Designing an antibody Fv against a DUF2769 domain-containing protein

Target sequence: MEEERLAICEKCGIYNCMRNLCNSSLYINPDNNTVSDTKKKGYIKGCGCYIPTKIKRESNHCPANKW

Starting heavy and light chains, each numbered sequentially: VH: QVQLVESGGVVVQPGGSLRLSCAASGFTIKYYVMHWVRQAPGKGLEWVSLIMKVGSLSHYSDSVKGRFTISRDNSKNSLYLQMNSLRTEDTALYYCAKFDYSTGGSYGDSAWGQGTLVTVSS VL: QSVLTQPPSASGTPGQRVTISCSGSSAIIGDDLINWYQHLPGTAPKLLIYSNNNRPSGVPDRFSGSKSGTSASLAISGLQSEDEADYYCAADGGNNKYVFGGGTKLTVL

Structure prediction before any mutation:
């Protein structure tokens, strides 16, 4: 579970690997994985979460429904 | 004790290939983004590449993209750099490193090896 | 040329305060977290400051970092002869690519 979730985040265009954060200044279109620095229709804002902690809890989910 | 040991640096001709290895001990690399950093003679530090914790994605400096491939084997606690189409400007001391700092993680920790020397010369 | 610009050299006498600047675009300096490394040739680089102004365990409090606008600074107070080294700023250069400044050679007179 944790490794599967992390692998998904690592490939996500709004993940910041150096800070271990889902970047809340960026937006991703979950249908085609395009990234925007401004809010657009169909785009989901990064949650700002510390990913190593967020992925551990079964009840947590990616706001873009990637896991 | 946290330790990183690079190996594989040798003299090689331009256009040649070389594979560097980095063995980690005292910590488990699967929890860290791992990096290669180099220093050419008389020059500053240059970031070369990183590979994400699971190894699903890697990033490269523009100077090496398309020629170098970073990889990891988490079961062997090891990091690798495959260097192809080598040029004289790739001559450098190559460091293996982890950078462990984050606003969410609160660790001000890093580890570097002592480096392995690659010389690209006719 | 690095996207992070440092003076190539700096100097001071023991006991003085020295600052080393690191300049870049607002996309790199303004929005990002700046780290500082000390490098003594022949040894591995050492992290001095992370995330603009935090010291790792074991780094003396005479080392401090700050960031303002498109510039970051490393300050060394109470300068000592062992502080003679190369100093690098570093940051996320965009798209999960890391970047080092060109480095500053500090001489203790």
């Amino acid at each position: 579970m944790e490794e599967e979730r992390l692998a998904i985040c690592e490939k996500c265009g709004i993940y910041n690997c150096m800070r271990n954060l889902c970047n809340s200044s960026l937006y991703i279109n979950p249908d085609n994985n395009t990234v925007s620095d401004t809010k657009k229709k169909g785009y989901i804002k990064g949650c700002g979460c510390y990913i190593p902690t967020k992925i551990k809890r079964e009840s947590n989910h990616c706001p873009a429904n990637k896991w | 004790q946290v330790q990183l040991v690079e190996s594989g640096g040798v003299v090689v001709q331009p256009g040649g290939s070389l594979r560097l290895s980095c063995a980690a001990s005292g910590f488990t690399i699967k929890y860290y983004v791992m990096h290669w950093v180099r220093q050419a003679p008389g020059k500053g530090l240059e970031w070369v590449s990183l590979i994400m914790k699971v190894g699903s994605l890697s990033h490269y400096s523009d100077s090496v993209k398309g020629r170098f491939t970073i990889s990891r084997d988490n079961s062997k606690n090891s990091l690798y750099l495959q260097m192809n189409s080598l040029r004289t400007e790739d001559t450098a001391l190559y460091y293996c490193a982890k950078f462990d700092y984050s606003t969410g993680g609160s660790y001000g920790d890093s580890a570097w090896g002592q480096g392995t020397l690659v010389t690209v010369s006719s | 040329q690095s996207v992070l610009t440092q003076p190539p050299s700096a100097s001071g006498t023991p006991g003085q305060r020295v600052t080393i600047s690191c300049s870049g675009s607002s996309a790199i300096i303004g929005d990002d977290l700046i780290n500082w490394y000390q490098h003594l040739p022949g040894t591995a680089p050492k992290l001095l400051i992370y995330s603009n102004n935090n010291r790792p365990s074991g780094v003396p409090d005479r080392f401090s970092g700050s960031k303002s606008g498109t510039s970051a600074s490393l300050a060394i107070s109470g300068l000592q002869s062992e502080d003679e080294a190369d100093y690098y700023c570093a940051a996320d250069g965009g798209n999960n690519k890391y970047v080092f400044g060109g480095g500053t050679k500090l001489t203790v007179l």

All structures and binding outcomes here are computed rather than measured.

Would changing heavy Val54 to Asn improve the starting design, our initial incumbent?

Prediction: No, a setback. Neither version of this CDR-H2 position yields a reliable pose, so contacts cannot explain the loss. The starting design stays.

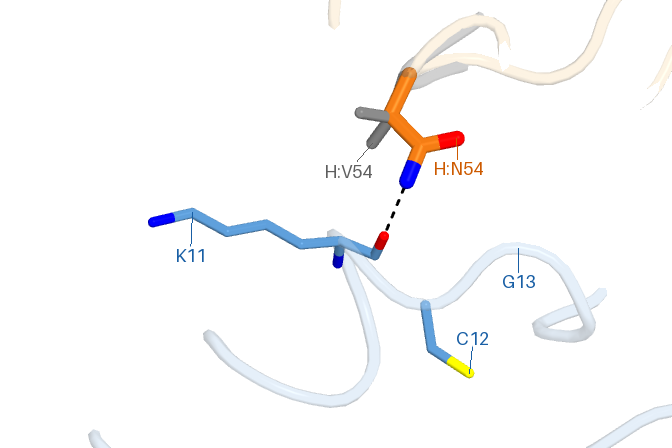
Heavy Val54 to Asn near target Lys11, Cys12 and Gly13, with the old binder overlaid on the new pose, the old side chain gray, the new orange and the target blue. The close-ups each come from a single predicted structure, whose polar contacts are dashed; a bond that most other predictions lack is treated as absent in the text.

Is heavy Gly105 to Phe likely to harm binding?

Prediction: No, likely neutral. Despite the added aromatic ring in CDR-H3, the Fv's placement remains uncertain. Gly105 is kept.

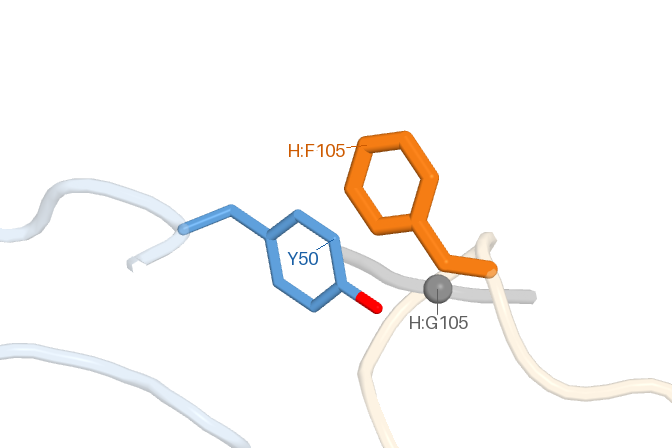
Heavy Gly105 to Phe, with target Tyr50.

What affinity change is expected from heavy Tyr101 to Arg together with light Asn96 to Gly?

Prediction: A decrease. CDR-H3 gains a positive charge and CDR-L3 loses an amide, but with no dependable pose before or after, the cause is unclear. Neither replacement is retained.

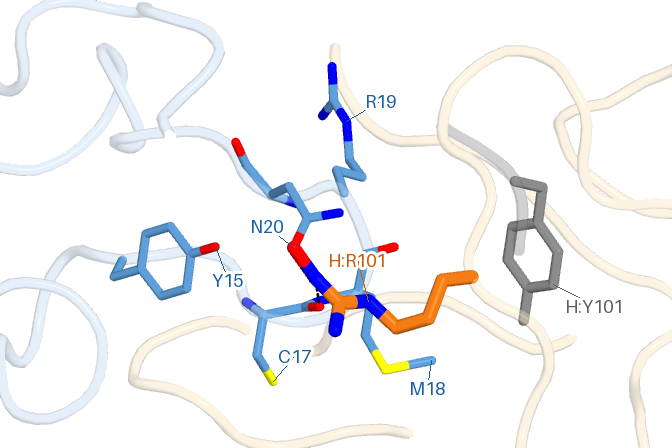
Heavy Tyr101 to Arg, with target Tyr15 and Cys17 through Asn20.

Is heavy Tyr101 to Phe a favourable change for binding?

Prediction: Yes, favourable. Removing the hydroxyl gives a credible pose, in which heavy Phe101 rests against target Met18 and forms a backbone-to-backbone hydrogen bond with it. A wholly nonpolar ring plausibly suits methionine's greasy side chain. This design becomes the incumbent.

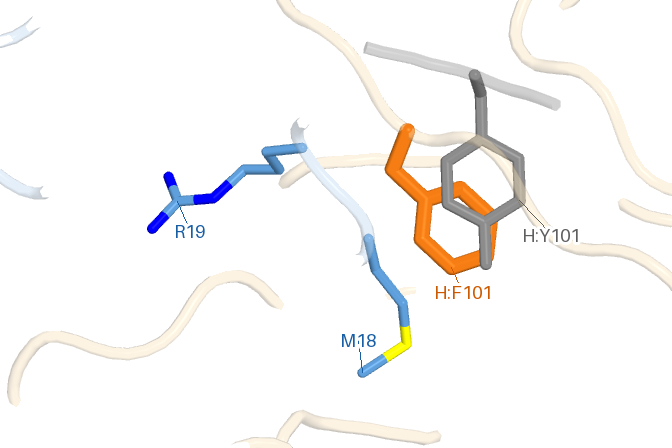
Heavy Tyr101 to Phe, with target Met18 and Arg19.

What happens to binding if we change heavy Ser102 to Asp?

Prediction: Binding decreases. In CDR-H3, Ser102 hydrogen bonds to target Asn20 and the backbone of target Arg19. With Asp, the pose becomes uncertain. Although an arginine is nearby, this spot may not accommodate a larger, charged group. Serine stays.

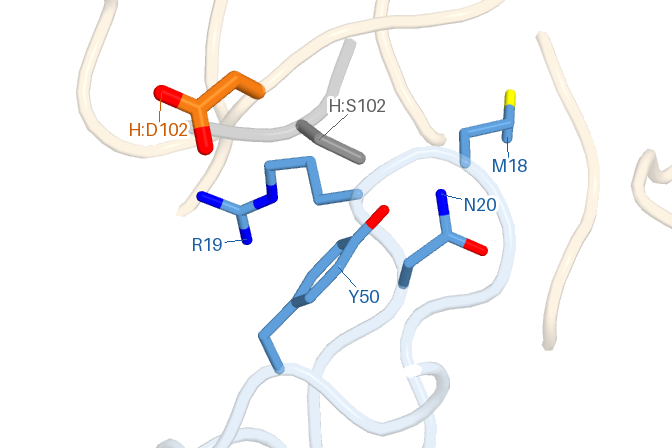
Heavy Ser102 to Asp, overlaid on the earlier pose, with target Met18, Arg19, Asn20 and Tyr50.

Does heavy Met52 to Glu cost us any binding?

Prediction: Yes, binding is lost. Like methionine, the glutamate lies against target Glu10 and Cys17 from CDR-H2, but it brings a negative charge close to Glu10, a likely source of repulsion. Heavy Ser56 picks up contact with Glu10, including a hydrogen bond, while heavy Phe101 loses its backbone bond to target Met18. The incumbent stands.

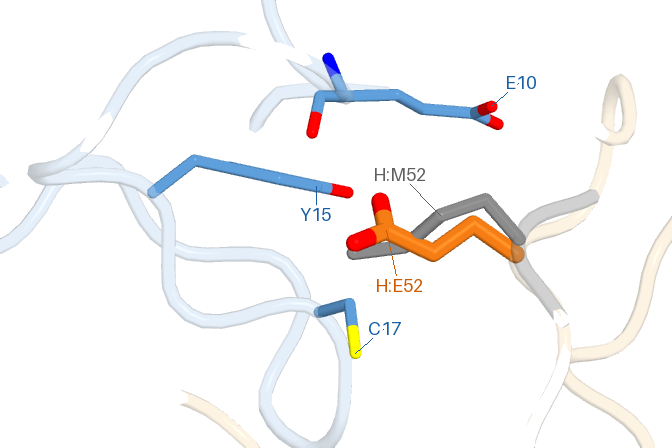
Heavy Met52 to Glu, with target Glu10, Tyr15 and Cys17.

Would swapping the incumbent for the heavy Met52 to Asn design improve binding?

Prediction: No, a large setback. Methionine's packing against target Glu10 and Cys17 gives way to an unsettled pose. Asparagine is uncharged, so avoiding repulsion seems insufficient; its short, polar side chain may offer too little nonpolar surface. It is discarded.

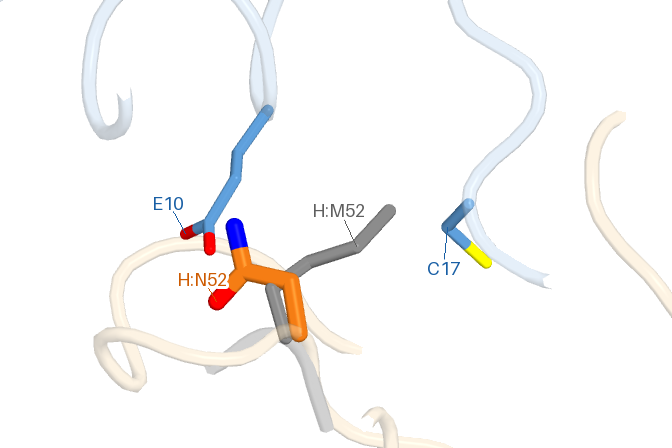
Heavy Met52 to Asn, overlaid on the earlier pose, with target Glu10 and Cys17.

Are heavy Thr103 to Ile and light Asn96 to Tyr likely to be harmful together?

Prediction: Yes, likely harmful. Heavy Thr103 has no persistent target contact, whereas light Asn96 hydrogen bonds to the backbone of target Tyr15 and Cys17 and nestles against Cys17. The new design has no reliable pose. Trading that compact amide for a ring is a plausible cause, though the replacements are not tested separately. Both are dropped.

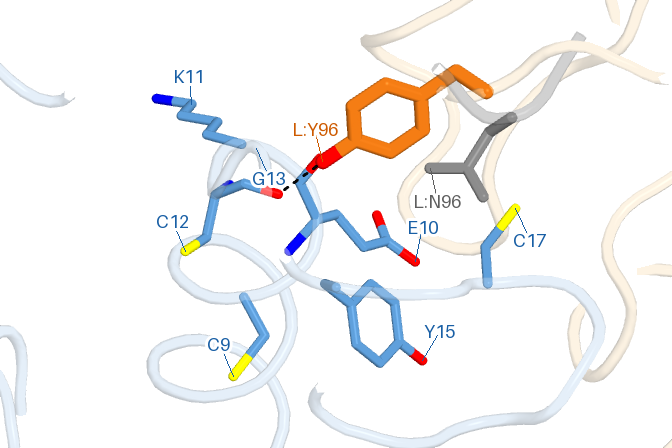
Light Asn96 to Tyr, with target Cys9 through Gly13, Tyr15 and Cys17.

What is the expected affinity change for heavy Ser102 to Arg?

Prediction: A decrease. Serine's hydrogen bonds to target Arg19 and Asn20 again give way to an uncertain pose. Since either charge fares worse here, size or charge in general may be the problem. The incumbent is unchanged.

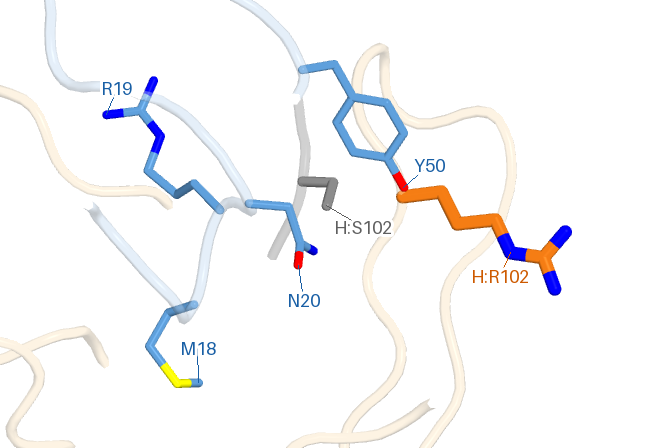
Heavy Ser102 to Arg, with target Met18, Arg19, Asn20 and Tyr50.

Could you say whether heavy Val54 to Leu favours binding?

Prediction: Yes, favourable. Valine touches Glu3 and Ala7 on a target helix. Leucine extends that packing to Leu6 and Glu10 and keeps the backbone hydrogen bond to Glu10. Heavy Met52 also reaches target Tyr15, while heavy Lys53 leaves Leu6. Broader nonpolar coverage of the helix probably helps, consistent with the earlier loss from polar Asn. This is the new incumbent.

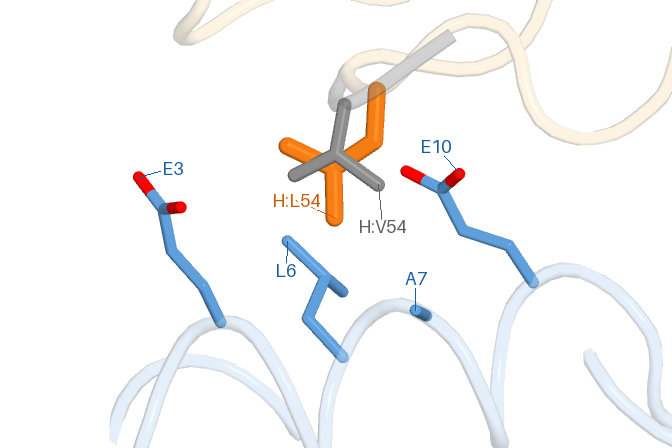
Heavy Val54 to Leu, with target Glu3, Leu6, Ala7 and Glu10.

Suppose we introduce heavy Leu57 to Ala and heavy Gly104 to Tyr. What happens to binding?

Prediction: Binding increases. In CDR-H2, Leu57 only grazes target Glu10 and Lys11, and alanine just brushes Glu10. In CDR-H3, Gly104 has no lasting contact, while Tyr104 lies against target Tyr50 and makes a backbone hydrogen bond with it.

Heavy Ser56 gains packing and a hydrogen bond at target Glu10, while heavy His35 and Phe101 let go of target Met18. The aromatic pairing and the closer CDR-H2 fit could each contribute, so neither replacement gets sole credit. Both carry forward.

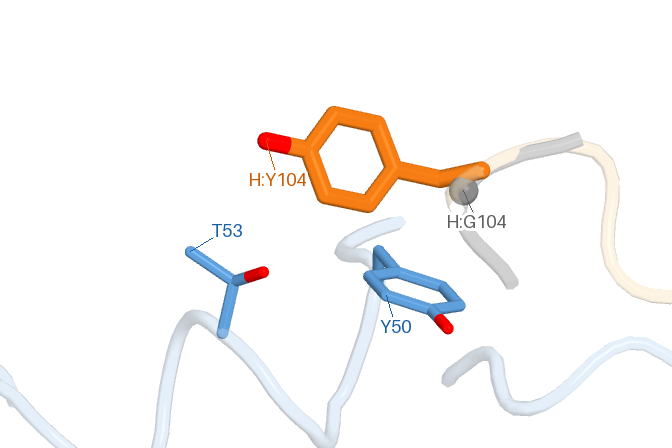
Heavy Gly104 to Tyr, with target Tyr50 and Thr53.

Do heavy Val33 to Tyr and heavy Ser102 to Trp together cost us binding?

Prediction: Yes, a great deal is lost. Val33, in CDR-H1, sits against target Cys17, and Ser102 now only skims target Met18, Arg19, Asn20 and Tyr50. With the large rings, no dependable pose remains. Either could crowd this target loop, and neither is kept.

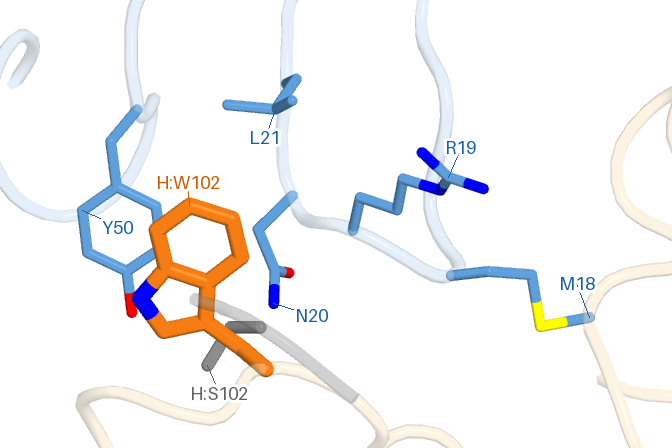
Heavy Ser102 to Trp, with target Met18 through Leu21 and Tyr50.

Would a design with heavy Ser102 to Gly and light Tyr98 to Ser improve on the incumbent?

Prediction: No, a lateral change. Heavy Gly102 retains only a faint touch on target Met18, and light Ser98, in CDR-L3, gives up most of tyrosine's packing there. Heavy His35 and Phe99 meet Met18 instead, perhaps compensating. Heavy Lys53 regains target Leu6, and light Leu33 leaves target Arg19. The incumbent stays.

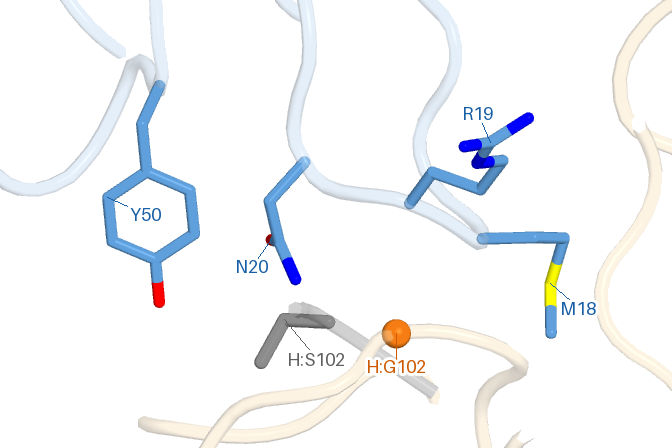
Heavy Ser102 to Gly, with target Met18, Arg19, Asn20 and Tyr50.

Is light Tyr98 to Leu likely to harm binding?

Prediction: No, likely neutral. Leucine packs against target Met18 as tyrosine does, suggesting that a ring is not required. Heavy Phe101 gains contact with Met18 and heavy Ser102 with target Arg19, without net benefit. Tyrosine is retained.

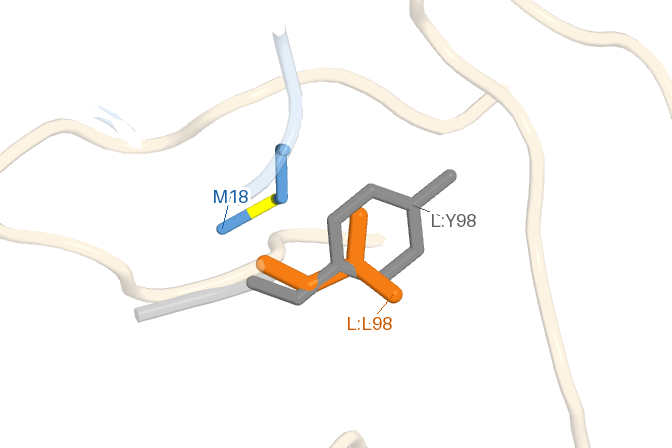
Light Tyr98 to Leu, with target Met18.

How is affinity expected to change with heavy Met52 to Thr?

Prediction: An increase. Threonine gives up methionine's contact with target Tyr15 but still packs against Glu10 and Cys17, and adds a hydrogen bond to Glu10. Heavy His35 and Leu50 also close on target Met18. Threonine may suit this spot by combining a hydroxyl for the acid with a methyl group that Asn lacks, without the charge of Glu. It joins the incumbent.

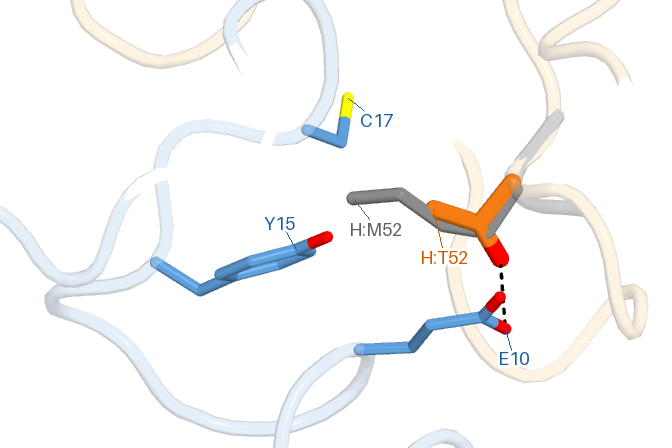
Heavy Met52 to Thr, with target Glu10, Tyr15 and Cys17.

Is heavy Leu50 to Phe, combined with light Asp92 to Leu, favourable for binding?

Prediction: No, unfavourable. In CDR-H2, Leu50 contacts target Cys17 and Met18, but phenylalanine keeps only Met18. In CDR-L3, Leu92 keeps Met18 and adds target Arg19, but cannot make aspartate's hydrogen bond to target Asn16. Either replacement could be responsible, and both are set aside.

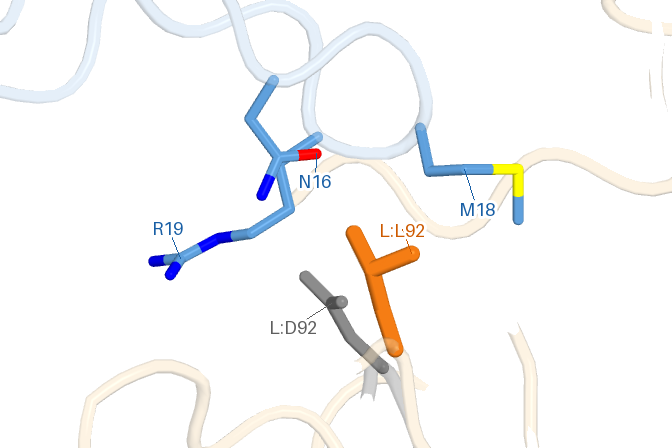
Light Asp92 to Leu, with target Asn16, Met18 and Arg19.

What happens to binding with heavy Lys30 to Arg?

Prediction: Binding stays put. The CDR-H1 lysine makes no consistent contact, while arginine forms a salt bridge with target Glu3, and heavy Phe101 gains contact with target Arg19. A salt bridge at the interface's edge may do little more than replace interactions with water. Lysine stays.

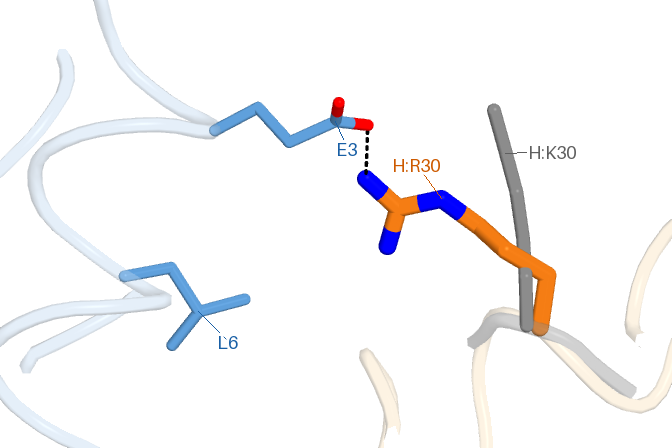
Heavy Lys30 to Arg, with target Glu3 and Leu6.

Does light Asp92 to Asn cost us any binding?

Prediction: No cost; binding holds. Asparagine still lies against target Met18 but loses the hydrogen bond to target Asn16. That bond therefore seems dispensable, and its absence alone is unlikely to explain the setback in the design containing light Leu92. The incumbent remains.

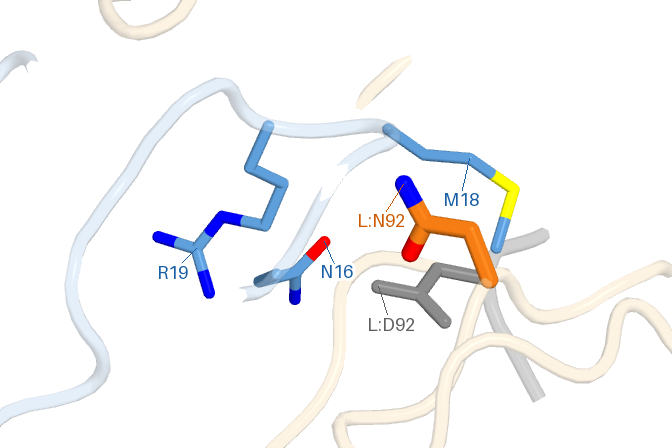
Light Asp92 to Asn, with target Asn16, Met18 and Arg19.

The best design overall carries heavy Met52 to Thr, Val54 to Leu, Leu57 to Ala, Tyr101 to Phe and Gly104 to Tyr, with the light chain unchanged. It has a confidently modelled interface and is predicted to bind far better than the start.

Final sequences: VH: QVQLVESGGVVVQPGGSLRLSCAASGFTIKYYVMHWVRQAPGKGLEWVSLITKLGSASHYSDSVKGRFTISRDNSKNSLYLQMNSLRTEDTALYYCAKFDFSTYGSYGDSAWGQGTLVTVSS VL: QSVLTQPPSASGTPGQRVTISCSGSSAIIGDDLINWYQHLPGTAPKLLIYSNNNRPSGVPDRFSGSKSGTSASLAISGLQSEDEADYYCAADGGNNKYVFGGGTKLTVL

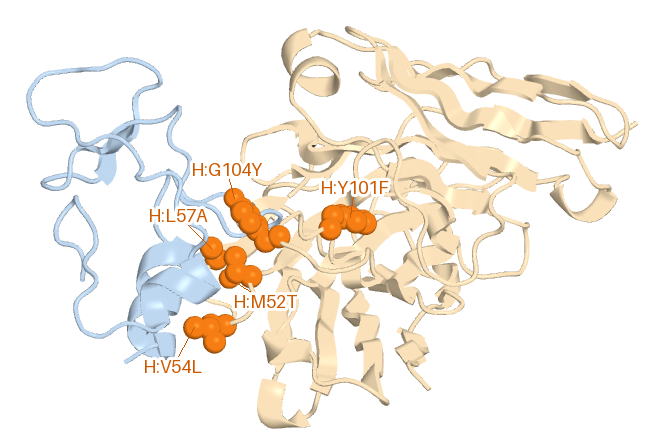
The whole final complex, with the target pale blue, the binder pale orange and the side chains that differ from the start as orange spheres.

What does this target want from a binder?

Along the target helix from Glu3 to Lys11, the predictions favour nonpolar coverage by heavy Leu54 and uncharged hydrogen-bond donors around Glu10, supplied by heavy Thr52, Ser56 and the CDR-H2 backbone. At heavy 52, they favour a side chain that also packs against target Cys17.

On the target loop from Tyr15 to Leu21, they favour modest nonpolar side chains, heavy Val33 and Leu50, against Cys17, with light Asn96 bonding to the loop's backbone. Target Met18 is surrounded by heavy His35 and Leu50 and light Asp92 and Tyr98, the last two of which tolerate Asn and Leu respectively. Light Asp32 pairs with target Arg19, and heavy Lys53 bonds to target Asn20, though neither is varied. Heavy Tyr104, introduced alongside Ala57, adds a ring against target Leu21 and Tyr50. Phe is preferred to Tyr at heavy 101, although its early contacts do not persist.

The predictions argue against Glu or Asn at heavy 52, Asn at heavy 54, and charged or bulky residues at heavy 102. More tentatively, since the evidence comes from paired replacements, they discourage rings at heavy 33 and 50 and the loss of light Asn96.